Interviewer: The target is an HPF/RaiA family ribosome-associated protein from Xanthomonadales.

Its sequence is: MSIETTVAFQGMSPSPALREDIQRHAARLARFAPRLQACDVTVRRNENRHRQGNHYLVRIRLTMPGRVFEAGDVALPDRRHEDPYLAAHDAFEAMRRQLEDHVRIERDRARVQPPASGSLPET

The starting minibinder is: SLEEALAKLGGRPRQRDGVQLSPRTKKALDELEDTVEELSGKASREESRRLWIEFYVAKNAAYEAAAAQ

Predicted structure:
Amino acid sequence: MSIETTVAFQGMSPSPALREDIQRHAARLARFAPRLQACDVTVRRNENRHRQGNHYLVRIRLTMPGRVFEAGDVALPDRRHEDPYLAAHDAFEAMRRQLEDHVRIERDRARVQPPASGSLPET
Amino acid sequence: SLEEALAKLGGRPRQRDGVQLSPRTKKALDELEDTVEELSGKASREESRRLWIEFYVAKNAAYEAAAAQ
């Protein structure tokens, strides 16, 4: 039901509000994937090279029985990742897509028909 | 556009630490978040992205209003 979620902060002091937001994201993933065992999140704050301010890189590692998923640390070319809450959202969306693909692949594997007929929706 | 509005707020982390939302506001945001999650699961990728941006704009505005009090 509930999963162990850890949030590490690098290049910044711990933020209780950001931790709470990330924990909410993890809880949503756990509802989608009940066999999820752990969610480890790293938030890294870096100073922008060519303008004032900071950008944030969020990396997620999910542990399931027999498998680990990793997502995040993928910066968009725009300014969204100067907002740590949007950076966290984007990382969890990337993770959600990996989990959805995994569930689809496991469902197709349990069938006798080729996965192409039931598994080729756009990603 | 919504993305342009979010860009106007970019460049600094939105300050939520030390800000208390009323229980009513927090509950409303939690319920809105659940609704957005349900709708985004049925939507195209582009529509889902728009829904989540609008949600984060609203949540940021609630924290900013609470901080101004």
């Amino acid at each position: 039901m509930s999963i162990e979620t850890t949030v590490a902060f690098q290049g910044m002091s711990p933020s209780p509000a950001l931790r709470e937001d990330i924990q909410r994201h993890a809880a949503r993933l756990a509802r989608f994937a009940p066999r999820l065992q752990a969610c480890d999140v790293t938030v890294r704050r870096n100073e922008n090279r060519h303008r004032q301010g900071n950008h944030y890189l969020v990396r997620i590692r999910l542990t399931m029985p027999g498998r680990v998923f990793e997502a995040g640390d993928v910066a968009l070319p725009d300014r969204r990742h100067e907002d740590p809450y949007l950076a966290a959202h984007d990382a969890f969306e990337a993770m959600r897509r990996q989990l959805e693909d995994h569930v689809r692949i496991e469902r197709d594997r349990a069938r006798v028909q080729p996965p192409a007929s039931g598994s080729l929706p756009e990603t | 556009s919504l993305e342009e509005a979010l860009a106007k707020l970019g460049g600094r982390p939105r300050q939520r630490d030390g800000v208390q939302l009323s229980p009513r506001t927090k509950k409303a945001l939690d319920e809105l978040e659940d609704t957005v999650e349900e709708l985004s699961g049925k939507a195209s990728r582009e529509e889902s992205r728009r829904l989540w941006i609008e949600f984060y704009v609203a949540k940021n505005a609630a924290y900013e209003a609470a901080a101004a009090q």

Designer: Every structure and outcome here is a computational prediction, not a measurement.

Interviewer: What happens when the binder takes D17->N in a loop and R49->E in helix 3?

Designer: Predicted affinity falls. Neither this mutant nor the starting design is placed reliably on the target, so contacts offer no explanation.

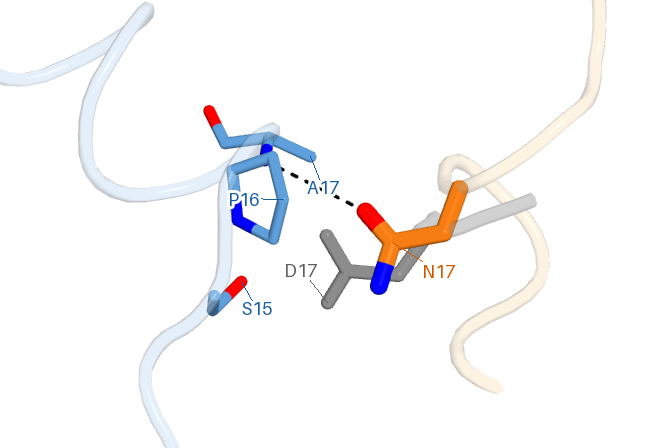
D17->N beside target S15, P16 and A17, with the old side chain gray, the new one orange and target residues blue. Each close-up shows one of several predicted models, with close polar atoms joined by dashes; the text counts only contacts that most of the models share.

Interviewer: And E37->R in helix 2 with Y56->L in helix 3?

Designer: Predicted affinity is about unchanged, although a defined pose appears. Binder R37 rests against target M12, P84 and Y85, hydrogen-bonding to target Y56, while binder L56 meets target E82. The starting design remains the current lead.

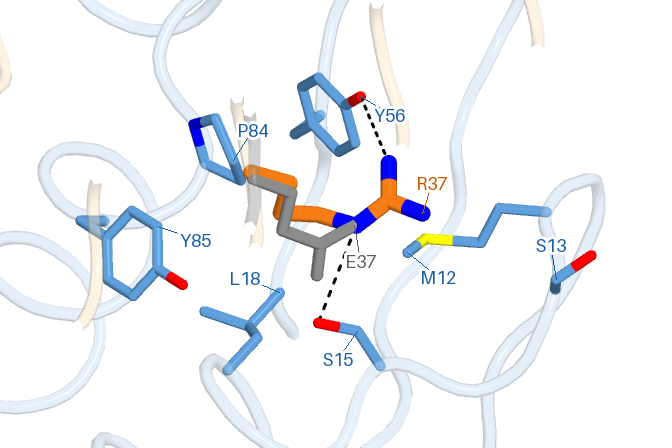
E37->R near target M12, Y56, P84 and Y85, with the old binder overlaid on the new pose.

Interviewer: What about E3->A in helix 1, loop substitutions R14->W and D17->F, and E37->V?

Designer: The calculation disfavors them. Four charged side chains become hydrophobic without producing a dependable pose.

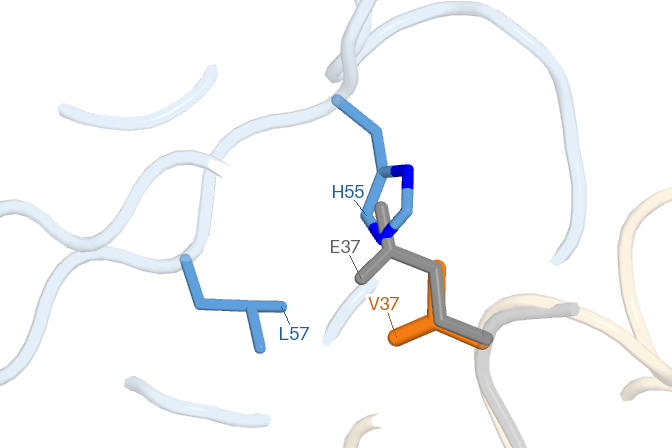
E37->V near target H55 and L57, with the old binder overlaid on the new pose.

Interviewer: D17->E with E37->F?

Designer: Expected binding hardly moves. A longer loop acid and an aromatic ring on helix 2 leave the placement uncertain.

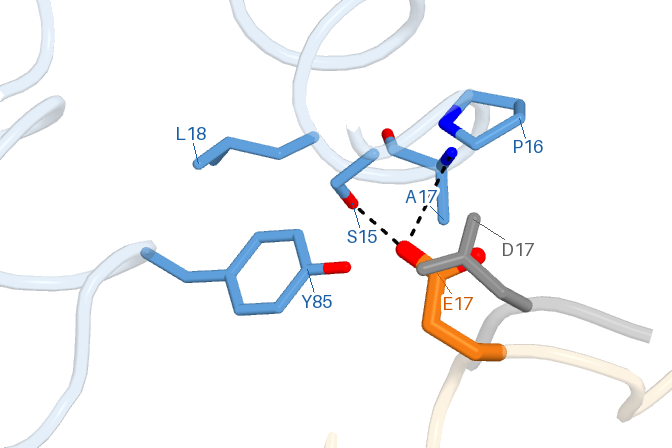
D17->E beside target S15, A17 and Y85.

Interviewer: Suppose A7->L in helix 1 accompanies D17->N?

Designer: That mutant is expected to be a weaker binder. There is no trustworthy interface to interpret, and neither substitution can be blamed alone.

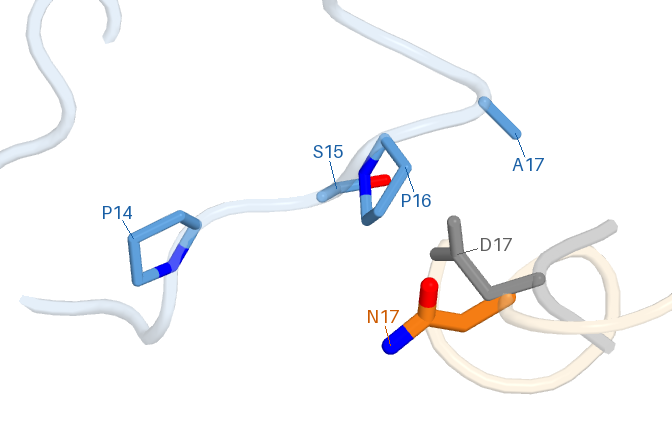
D17->N beside target P14, S15, P16 and A17.

Interviewer: How do R45->S and N60->F fare in helix 3?

Designer: They are predicted to diminish binding. A charge disappears and an amide becomes aromatic, but the complex is too uncertain to show which matters.

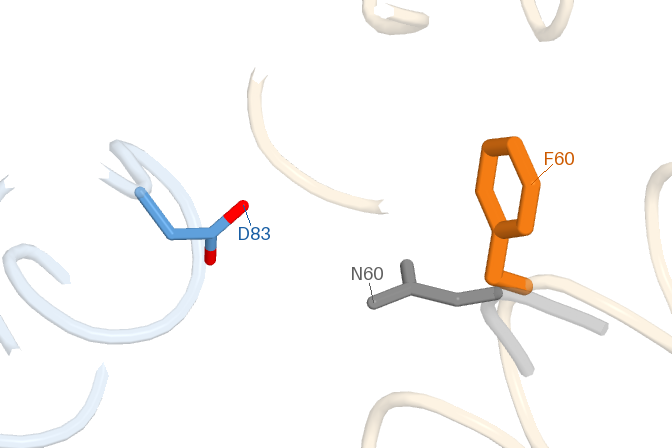
N60->F beside target D83.

Interviewer: E3->L, together with K59->R in helix 3?

Designer: The calculation shows no real preference. Position 59 keeps its positive charge, and the pose stays unresolved.

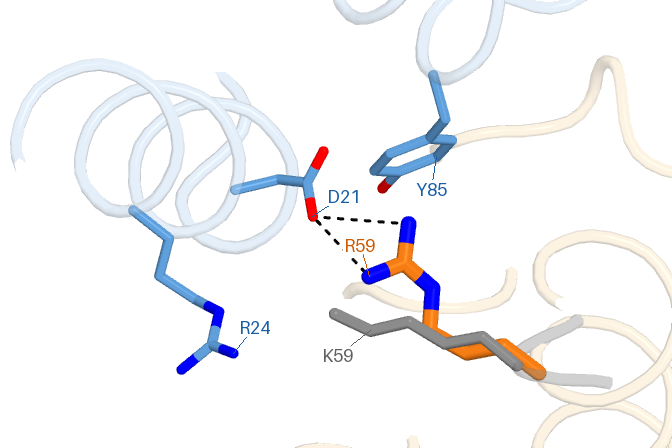
K59->R near target D21, R24 and Y85.

Interviewer: What of L9->E in the loop, E33->F in helix 2, R49->E and Y56->D?

Designer: Predicted affinity drops. This more acidic mutant has no reliable placement to explain why, and the starting design is still the current lead.

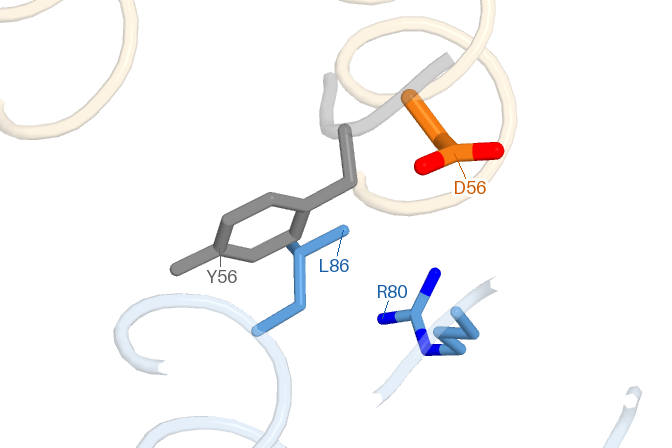
Y56->D near target R80 and L86, with the old binder overlaid on the new pose.

Interviewer: And A7->L paired with G41->R in helix 2?

Designer: Predicted affinity rises sharply, making this the current lead. A defined pose emerges, with binder L7 grazing target R79 and binder R41 lying against target R96. Arginines can stack despite their like charges, so R41 may supply packing that glycine cannot. Since L7 also appears in a disfavored mutant, R41 is a tempting explanation, but it is not tested alone.

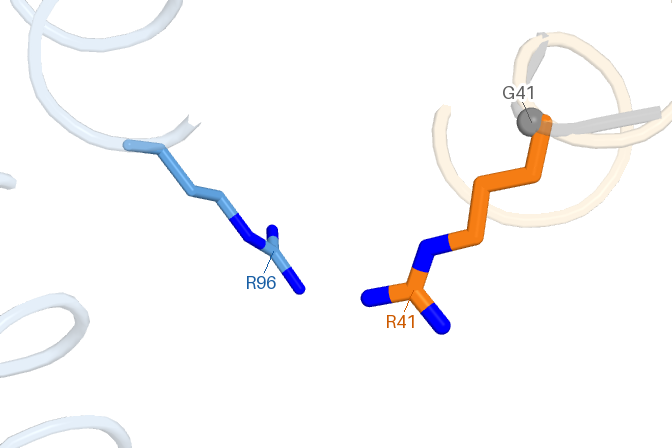
G41->R beside target R96, with the old binder overlaid on the new pose.

Interviewer: From there, what do loop substitutions L9->F and Q15->R do alongside D34->V in helix 2 and R49->K?

Designer: They are predicted to boost binding, and all four join the current lead. Curiously, binder position 9 gives up packing on target D83, position 34 stops brushing target R28, and position 15 has no lasting contact either way. Binder K49 stays near the like-charged target R80 but loses the arginine's packing and backbone hydrogen bond. The benefit may be indirect, as binder L6 and L7 now settle against target D83 and E82, respectively.

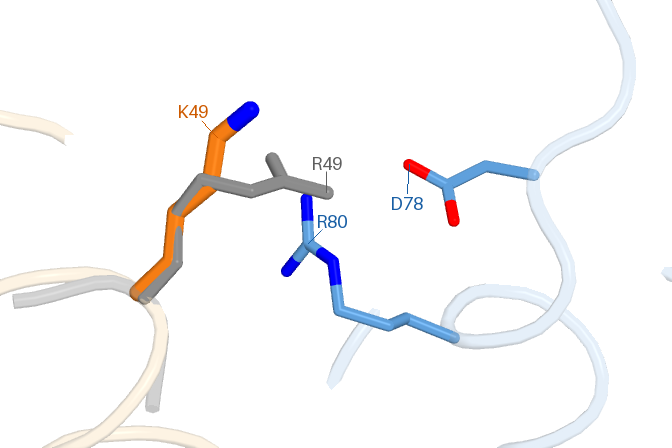
R49->K near target D78 and R80.

Interviewer: What if V34->D restores that aspartate, alongside E37->D?

Designer: The mutant is expected to be a much weaker binder. Binder E37 forms a salt bridge with target R28, whereas the shorter D37 pairs with target R96 and sits near the like-charged target E93. Binder D34 only skims target R28 and R31. Reach may matter as much as charge here, and new salt bridges from binder K26 and K59 to target E20 and D21 apparently do not compensate.

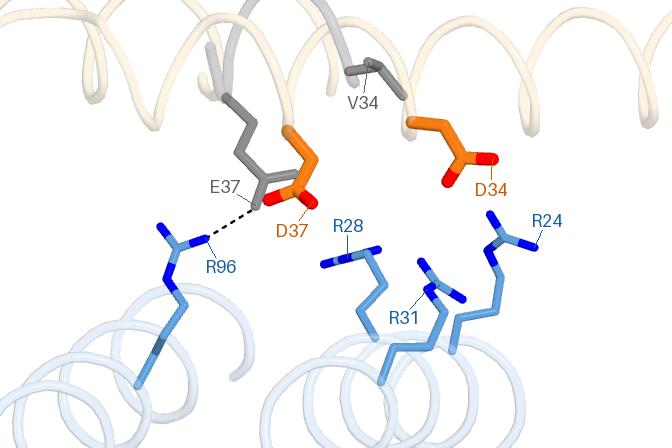
E37->D and V34->D near target R24, R28, R31 and R96.

Interviewer: How about L7->A, Q20->E in the loop, and E31->R and R41->G in helix 2?

Designer: Predicted affinity falls steeply. The pose shifts, alanine loses leucine's packing on target E82 and D83, and glycine loses arginine's contact with target R96 and its salt bridges to E93 and E100. Binder F9 replaces L6 against target D83 and L86. Binder positions 20 and 31 make no steady contact before or after, which points toward the two shortened side chains.

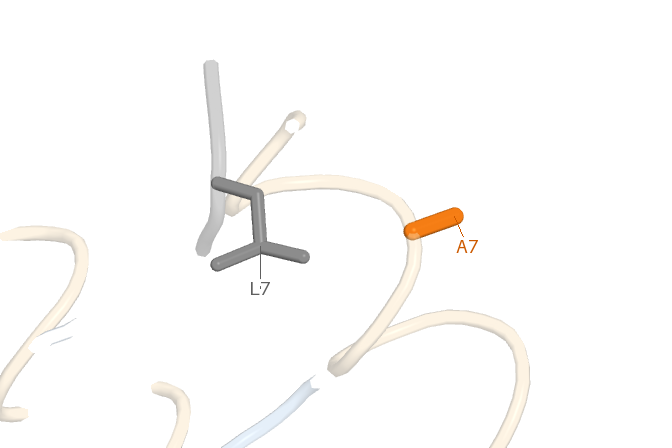
L7->A, with the old binder overlaid on the new pose and no target residue close enough to draw.

Interviewer: And L6->F in helix 1, with R45->K, W52->Y and Y56->I in helix 3?

Designer: The calculation strongly disfavors this set. Binder F6 retains target R80, D83 and L86, binder Y52 retains target H89, and binder K45 lightly touches target R97. However, binder Y56 spans target Y85, L86 and H89, while isoleucine reaches only Y85. Losing that broad ring may be costly, though binder L7 also leaves target E82, and binder E33 and E37 approach target acids.

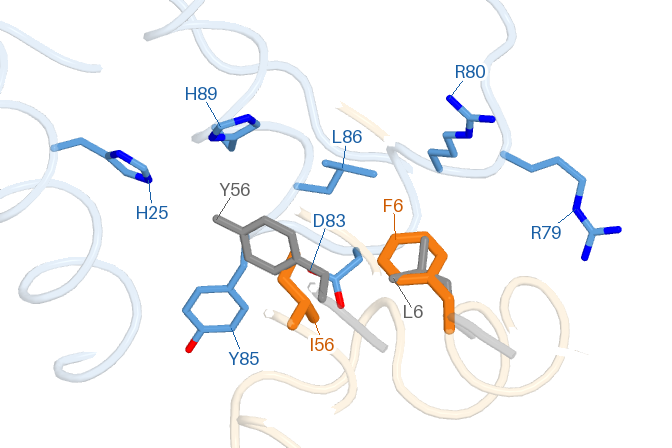
L6->F and Y56->I among target R80, D83, Y85, L86 and H89.

Interviewer: What comes of D17->K, E31->R, E33->L and K49->N?

Designer: Expected binding is far weaker, and the pose becomes uncertain. In the current lead, binder D17 hydrogen-bonds to target S15 and the A17 backbone, while binder E33 bridges to target R24 and R28. Lysine cannot accept hydrogen bonds and leucine cannot pair with charges, so either loss could contribute.

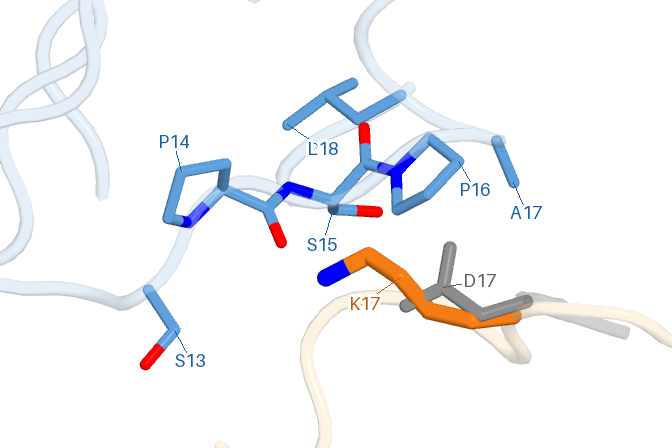
D17->K near target S15, P16 and A17, with the mutant overlaid on the earlier pose.

Interviewer: Take G10->K in the loop, with D17->L, E33->Q and Y56->H.

Designer: Predicted affinity falls, and the binder sits differently. Its K10 leans on target R80, while L17 loses the aspartate's hydrogen bonds. Binder Q33 exchanges salt bridges for hydrogen bonds to the target backbone at N54 and E82. Binder H56 hydrogen-bonds to target D83 and keeps L86, but leaves Y85 and H89. These new contacts seem a poor trade.

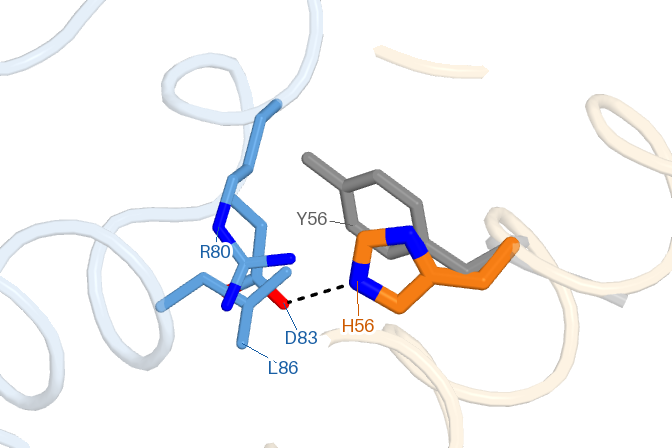
Y56->H near target R80, D83 and L86, with the old binder overlaid on the new pose.

Interviewer: What about L7->R, G11->V in the loop, D30->E in helix 2 and R45->Q?

Designer: They are predicted to diminish binding greatly, leaving no reliable pose. In the current lead, L7 packs against target E82 and D83, G11 brushes them, and D30 pairs with target R24. Extra bulk or altered reach could disturb that fit, outweighing any relief of repulsion between binder R45 and target R97.

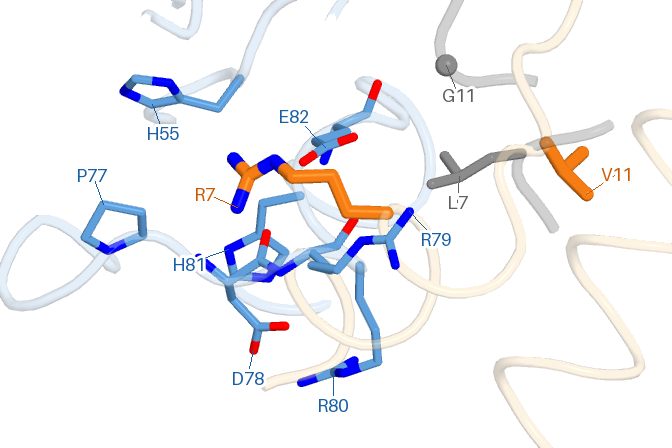
L7->R and G11->V near target R79, R80 and E82, with the mutant overlaid on the earlier pose.

Interviewer: And R16->Q in the loop, with E33->Y, E37->R and R41->P?

Designer: Predicted affinity drops sharply. Binder position 16 leaves target Y85, and the other three lose their salt bridges. In a different pose, binder Y33 hydrogen-bonds to target E82, binder R37 approaches the like-charged target R45, and binder P41 meets target Y56. Lost charge pairing is a plausible cause, and proline may also strain helix 2.

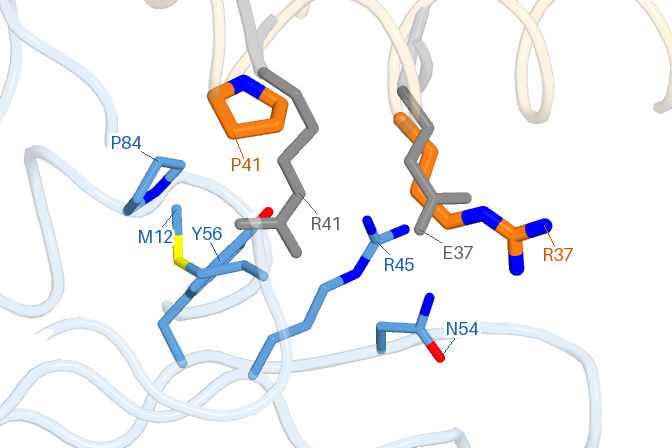
R41->P and E37->R near target R45, N54 and Y56, with the old binder overlaid on the new pose.

Interviewer: Which design comes out best overall?

Designer: The current lead, carrying A7->L, L9->F, Q15->R, D34->V, G41->R and R49->K. It has a confidently modelled interface and is expected to be a far stronger binder than the start.

Its sequence is: SLEEALLKFGGRPRRRDGVQLSPRTKKALDELEVTVEELSRKASREESKRLWIEFYVAKNAAYEAAAAQ

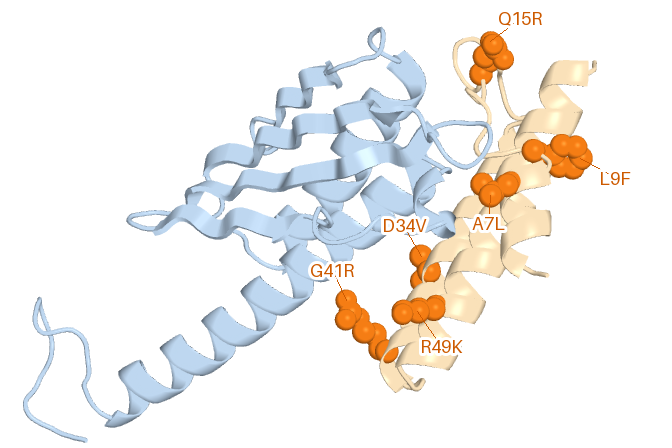
The whole final complex, with the target pale blue, the binder pale orange and side chains that differ from the start as orange spheres.

Interviewer: What does this target want from a binder?

Designer: The predictions favor packing along the target stretch from R80 to H89, using leucines at binder positions 6 and 7, I53, and the broad rings of W52 and Y56. On helix 2, they favor acids at 30, 33 and 37 facing target R24 and R28, plus an arginine at 41 long enough to reach target E93 and E100. Binder D17 and N60 add hydrogen bonds to target S15 and D83, respectively, and binder R16 rests on target Y85.

They disfavor mutants that strip the side chains from binder positions 7 and 41, shrink Y56, remove the acids at 17 and 33, or shorten or reverse the acid at 37. Because the substitutions come in groups, each preference is an inference, but together they favor keeping the leucine and aromatic packing intact alongside charges of matching sign and reach.